Biochemist: The target is a YdeI/OmpD-associated family protein from an unclassified Chryseobacterium: GVTLKKAAPTKTEIAVPDEFQNVLDLNKKALDIFQNASPSFRKEYINWIMEAKTETTRNKRMEQAIEWISEGKGRNWKYEKKK

The starting design is a 77-residue minibinder: SREETREIKEALISLAEKYGISDSFVIRLYLFFMNGGEPPEVSESQEEYVREAYEAIERIIRRHAEEGEGSEEEEAD

Structure prediction before any mutation:
Amino acid sequence: GVTLKKAAPTKTEIAVPDEFQNVLDLNKKALDIFQNASPSFRKEYINWIMEAKTETTRNKRMEQAIEWISEGKGRNWKYEKKK
Amino acid sequence: SREETREIKEALISLAEKYGISDSFVIRLYLFFMNGGEPPEVSESQEEYVREAYEAIERIIRRHAEEGEGSEEEEAD
Repeated sequence: GVTLKKAAPTKTEIAVPDEFQNVLDLNKKALDIFQNASPSFRKEYINWIMEAKTETTRNKRMEQAIEWISEGKGRNWKYEKKK
Repeated sequence: SREETREIKEALISLAEKYGISDSFVIRLYLFFMNGGEPPEVSESQEEYVREAYEAIERIIRRHAEEGEGSEEEEAD
């Protein structure tokens, strides 16, 4: 059993990497959706992008993130039954 | 620099409006220029945008190199 004690009233303090912020700025729709999304929505995208092992992969993840965010899709939309 | 990056973003967006370029292409070109990697594929309808975008970005970078760091490099670029 997973205990959710750690999740209790954790406010958002997600640091958006400068590289991703700059990319978000290029798509106003994605920027608005991202800024108004839940902390977990933002954290999942940021973590995914930062986990990239190469710059090429990170760039592709940022590009893909903007497309999905513009559609209102979370990082795990392929398993969005949880949503 | 932050000011330099802001000017680059504004130029890419402004030119995209002029030439009718999609947001996704703007992002791909931005990522290539700022982070390196594979250049995006460029269609015939995008060639003028890419040319003007590169020229604008080069001017912005050169201007900020002269303003921000004095003149410690510039000619060697």

How does it sit?

Structural biologist: Its first two helices lie against a helical face of the target. Binder Ile13, Ile27, Tyr30 and Leu31 cover a hydrophobic patch formed by target Val23, Leu26 and Ile66. Around it, binder Lys9 and Arg28 form salt bridges with target Asp25 and Glu63, respectively, and binder Asn35 hydrogen-bonds to target Asn59. Every structure and outcome here is a computed prediction, with no laboratory measurement behind it.

Biochemist: Taking that as the working design, what do the binder swaps Lys9→Glu and Leu31→His do?

Structural biologist: The mutant is a far poorer predicted binder. It has no reliable placement, so I can only infer that glutamate repels target Asp25, while polar histidine suits target Val23 less than leucine does.

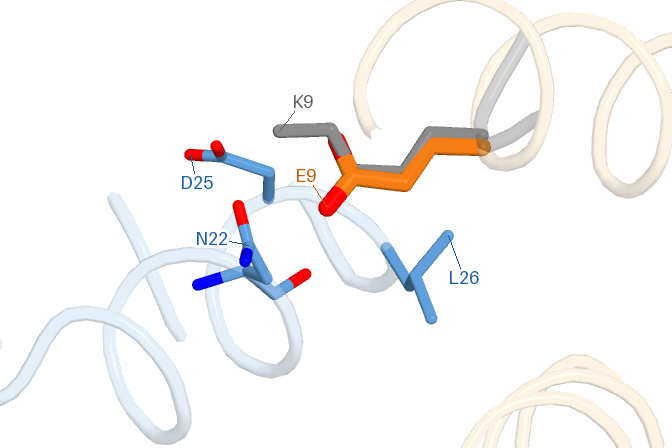
Lys9→Glu is overlaid on the earlier pose, with the old side chain gray, the new one orange, and target Asn22, Asp25 and Leu26 blue. Each close-up shows one of several predicted models, with close polar atoms joined by dashes; the discussion ignores those that don't recur across predictions.

Biochemist: What about Ser24→Gln with Tyr30→Trp?

Structural biologist: This is predicted to bind better and becomes the working design. Where serine has no steady partner, the longer glutamine hydrogen-bonds to target Asn27 and rests against target Glu67. Tryptophan gives up tyrosine's hydrogen bond to target Asn22 but still covers that residue and target Leu26. Either swap could supply the gain.

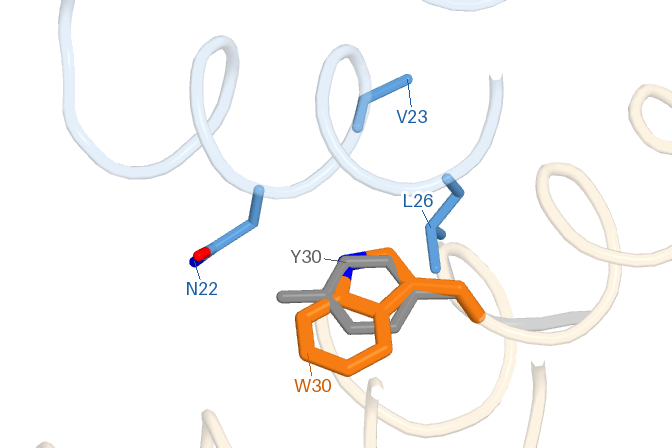
Tyr30→Trp is shown with target Asn22, Val23 and Leu26.

Biochemist: And Gln24→His, Trp30→Arg and Leu31→Ser?

Structural biologist: They are predicted to destabilize the complex greatly. No dependable arrangement emerges, but trading tryptophan and leucine for a charge and a small hydroxyl probably strips the hydrophobic cover from target Val23 and Leu26.

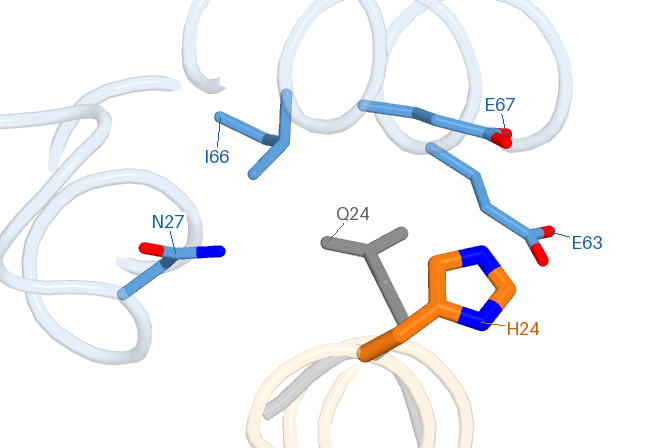
Gln24→His is overlaid on the earlier pose near target Asn27, Glu63, Ile66 and Glu67.

Biochemist: How does Ile27→Thr fare alongside Arg28→Trp?

Structural biologist: The modelled interaction gets much weaker. Threonine hydrogen-bonds to target Asn27 instead of nestling among target Val23, Leu26 and Ile66, and tryptophan only grazes target Glu63, arginine's former partner. The new polar contact seems poor compensation for the lost burial and salt bridge.

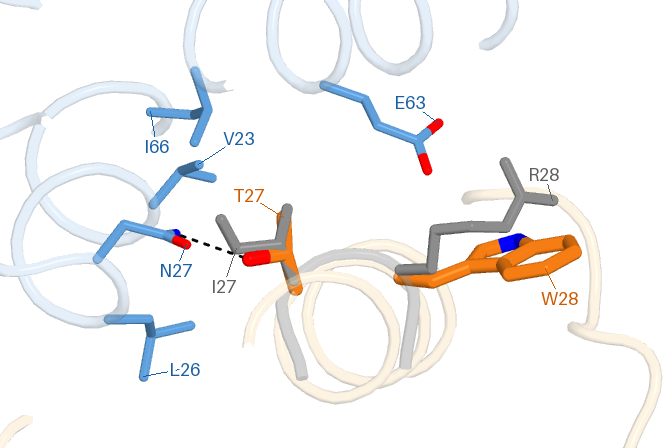
Ile27→Thr and Arg28→Trp appear with target Val23, Leu26, Asn27, Glu63 and Ile66.

Biochemist: Suppose the swaps are Asp23→Leu and Gln24→Lys?

Structural biologist: That mutant is predicted to bind worse. Leucine touches target Asn27 just as aspartate does. Lysine gains a salt bridge to target Glu67 but loses glutamine's hydrogen bond to target Asn27, which may be the more useful link.

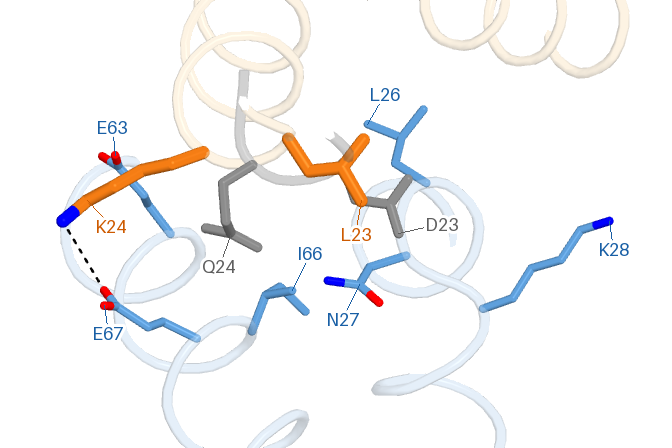
Gln24→Lys and Asp23→Leu are drawn near target Leu26, Asn27, Glu63 and Glu67.

Biochemist: What comes of Lys9→Asn, Asp23→Asn and Arg28→His?

Structural biologist: Together they are predicted to be damaging. Binder Asn23 adds hydrogen bonds to target Asn27 and the backbone of target Leu26, but the salt bridges to target Asp25 and Glu63 disappear. Shorter, largely neutral side chains probably serve those acids poorly.

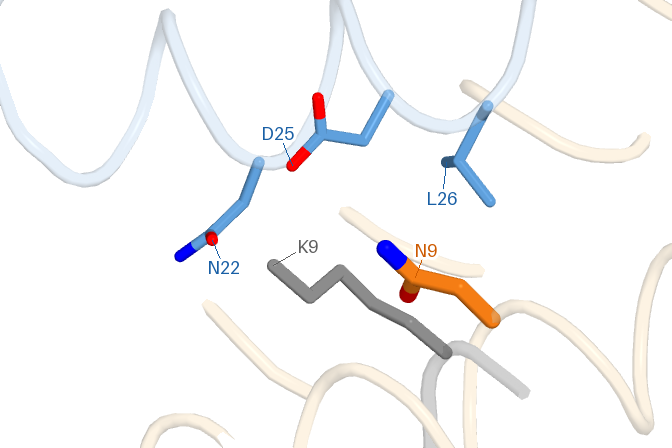
Lys9→Asn is shown beside target Asn22, Asp25 and Leu26.

Biochemist: And Lys9→Gln with Ile13→Met and Arg28→Glu?

Structural biologist: The result is a poorer predicted binder. Methionine keeps isoleucine's contact with target Leu26. Glutamine hydrogen-bonds to the backbone of target Asn22 but offers target Asp25 no charge, and glutamate sits near target Glu63, likely turning attraction into repulsion.

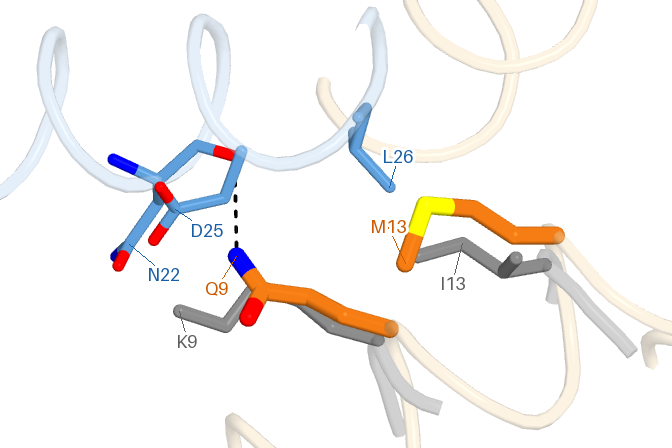
Lys9→Gln and Ile13→Met appear with target Asn22, Asp25 and Leu26.

Biochemist: What if Gln24→Lys comes with the loop swaps Gly36→Val and Glu38→Asp?

Structural biologist: The modelled interaction weakens. Lysine again lacks the hydrogen bond to target Asn27, and this time merely brushes target Glu67. The loop also loses its faint contacts with target Asn59 and Thr56, so either region could be responsible.

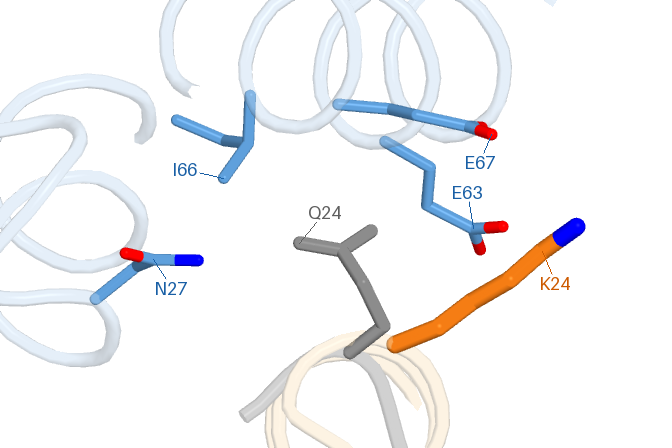
Gln24→Lys is drawn with target Asn27, Glu63, Ile66 and Glu67.

Biochemist: How about Ile27→Val and Asn35→Gln?

Structural biologist: They are predicted to stabilize the complex, and both join the working design. The smaller valine keeps hydrophobic contact with target Val23 and Ile66. Glutamine retains a backbone hydrogen bond with target Asn59 and, though it loses the side-chain one, now reaches target Glu19. That reach may help, but neither swap is seen alone.

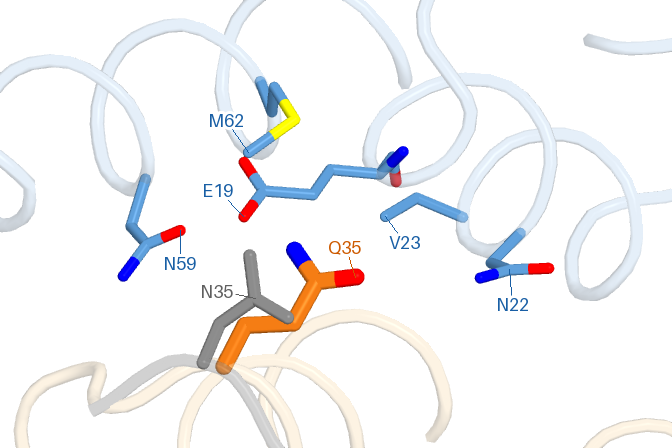
Asn35→Gln is shown among target Glu19, Asn22, Val23, Asn59 and Met62.

Biochemist: What happens with the reversal Val27→Ile, plus Gly37→Gln?

Structural biologist: The pair is predicted to be tolerated, with essentially no change, so the working design stands. Isoleucine regains target Leu26, and glutamine hydrogen-bonds to target Asn59 and the backbone of target Thr56. Binder Gln24 and Leu31 lose contacts with target Glu63, perhaps cancelling those gains.

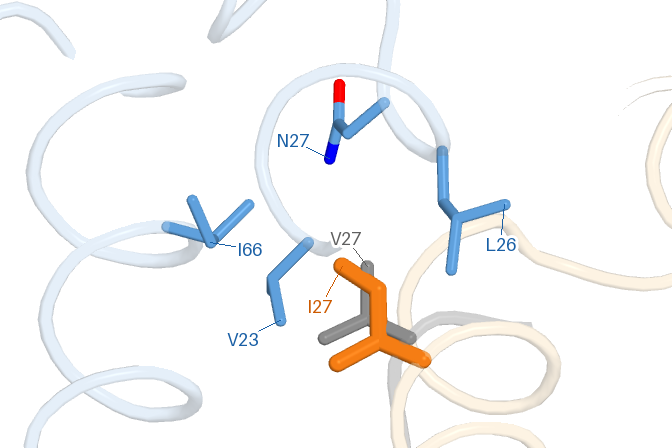
Val27→Ile appears with target Val23, Leu26, Asn27 and Ile66.

Biochemist: And Leu31→Met with Gln35→Leu?

Structural biologist: This mutant is predicted to bind worse. Methionine touches target Met62 in place of target Glu63, while binder Val27 parts from target Ile66. Binder Leu35 lies against target Asn59 without the backbone hydrogen bond and no longer reaches target Glu19. That polar edge may prefer an amide.

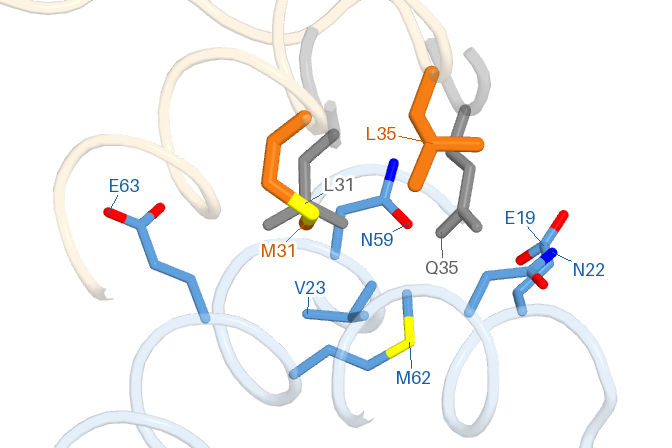
Leu31→Met and Gln35→Leu are drawn with target Glu19, Val23, Asn59, Met62 and Glu63.

Biochemist: What do Lys9→Ile, Gln35→Tyr and Gly36→Thr give?

Structural biologist: A much poorer predicted binder. Isoleucine lies against target Asn22 and Asp25 but cannot supply lysine's hydrogen bond or salt bridge. Tyrosine bonds to target Thr56, leaving target Glu19 and Asn59, and threonine finds no lasting partner. Touching these polar residues is apparently no substitute for matching their chemistry.

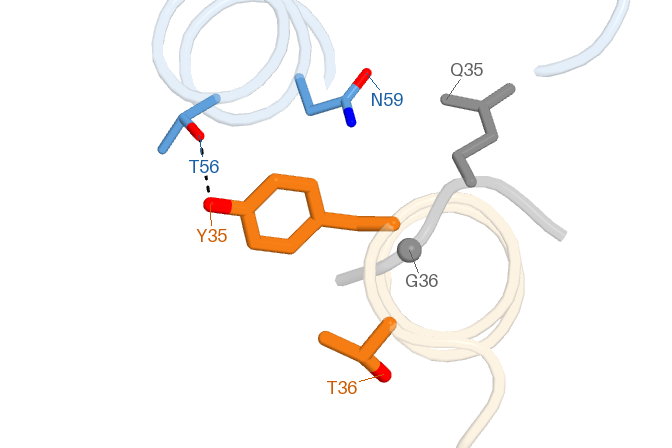
Gln35→Tyr and Gly36→Thr appear near target Thr56 and Asn59, with the old binder overlaid on the new pose.

Biochemist: What about changing only the loop, with Gly36→Leu and Gly37→Asp?

Structural biologist: That is predicted to be severely damaging. The glycines only skim target Asn59, and neither replacement engages the target steadily. Neighbouring binder Gln35 loses target Glu19 and trades its backbone hydrogen bond with target Asn59 for a side-chain one. Glycine allows unusual backbone angles, so the loop's shape may be what suffers.

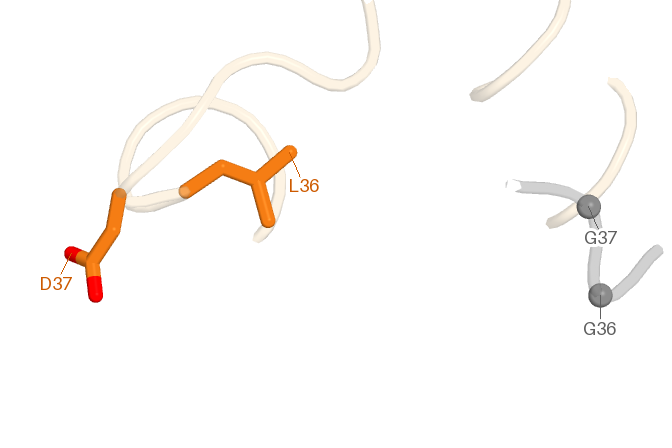
Gly36→Leu and Gly37→Asp are shown with the old binder overlaid on the new pose and no target residue near enough to draw.

Biochemist: And Asp23→Glu with Gly36→Tyr?

Structural biologist: The modelled interaction gets weaker. Glutamate keeps the contact with target Asn27, and tyrosine hardly reaches target Thr56. Binder Gln35 again loses target Glu19 and the backbone hydrogen bond, despite new bonds to target Thr56 and Asn59. This suggests that binder Gly36 helps position its neighbour.

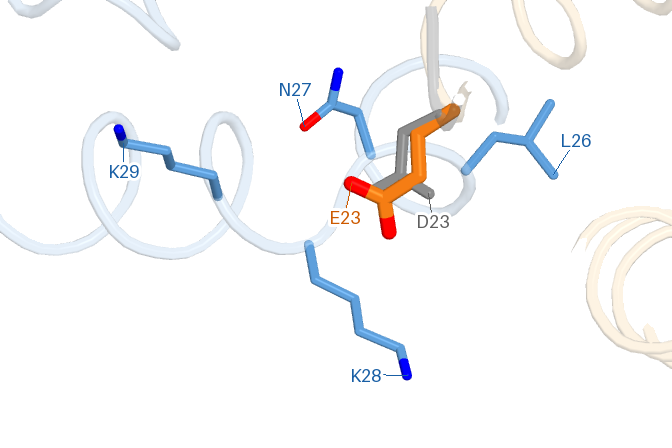
Asp23→Glu is drawn beside target Leu26, Asn27, Lys28 and Lys29.

Biochemist: How do Ser14→Ala, Gly37→Met and Glu69→Leu fare?

Structural biologist: They are predicted to be advantageous, and all enter the working design. Methionine's flexible side chain settles against target Asn59, and binder Gln35 adds a side-chain hydrogen bond to that residue. Binder positions 14 and 69 have no steady target contact before or after. Alanine might favor the helix, so methionine cannot take sole credit.

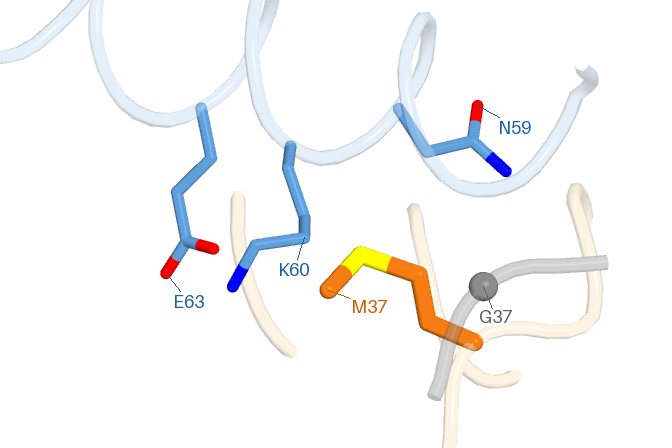
Gly37→Met is shown with target Asn59, Lys60 and Glu63.

Biochemist: What follows from Arg28→Lys and Gln35→Leu?

Structural biologist: The mutant is predicted to bind far worse. Lysine keeps the charge and touches target Glu63 but forms no salt bridge, perhaps lacking arginine's reach and geometry. Leucine stays against target Glu19 and Asn59, but glutamine's hydrogen bonds are gone.

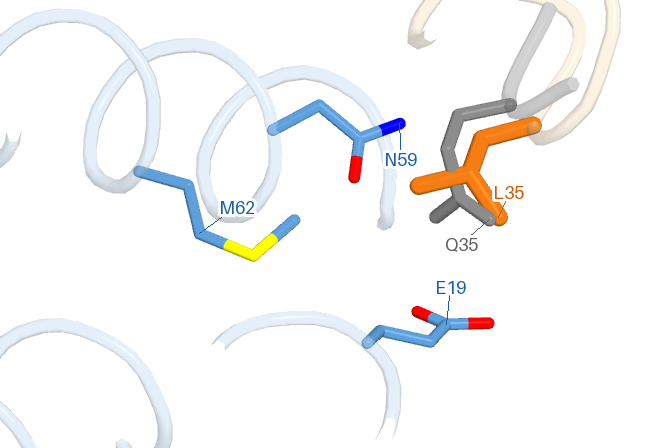
Gln35→Leu appears with target Glu19, Asn59 and Met62.

Biochemist: And Thr5→Ala, Lys9→Val and Gln35→Leu?

Structural biologist: They are predicted to destabilize the complex sharply, leaving no trustworthy placement. Binder Thr5 has only a glancing contact with target Asn22 to lose. The likelier cost is removing the polar links from binder Lys9 to target Asn22 and Asp25, and from binder Gln35 to target Asn59.

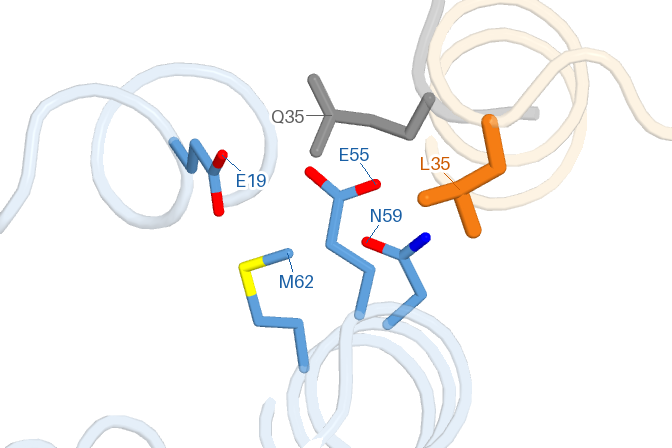
Gln35→Leu is overlaid on the earlier pose near target Glu19, Glu55, Asn59 and Met62.

Biochemist: Which design comes out best overall?

Structural biologist: The one carrying Ser14→Ala, Ser24→Gln, Ile27→Val, Tyr30→Trp, Asn35→Gln, Gly37→Met and Glu69→Leu. It is a far better predicted binder than the start, with a confidently modelled interface.

Its sequence is: SREETREIKEALIALAEKYGISDQFVVRLWLFFMQGMEPPEVSESQEEYVREAYEAIERIIRRHAEEGLGSEEEEAD

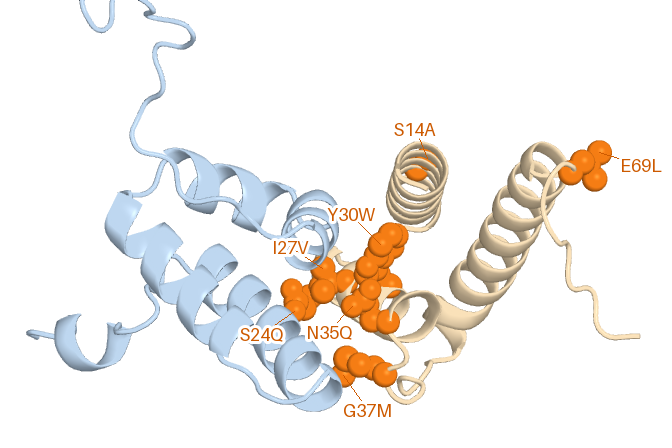
The whole final complex shows the target in pale blue and the binder in pale orange, with side chains that differ from the start as orange spheres.

Biochemist: So what does this target want from a binder?

Structural biologist: The swaps come in groups, so each position's preference is an inference. The predictions favor a hydrophobic centre over target Val23, Leu26 and Ile66, supplied by binder Ile13, Val26, Trp30 and Leu31, with valine or isoleucine at position 27.

Around that centre, they favor well-matched polar partners: binder Lys9 for target Asn22 and Asp25, binder Arg28 for target Glu63, binder Gln24 for target Asn27 and Glu67, and binder Gln35 for target Glu19 and Asn59. In the binder's loop, they favor keeping Gly36, while position 37 can accommodate methionine or glutamine against target Asn59.

They disfavor mutants that put polar side chains at binder positions 27 or 31, give up the salt bridges at 9 or 28, replace the amide at 24 or 35, or add bulk at 36. Across these models, a new contact seldom makes up for losing a well-matched one.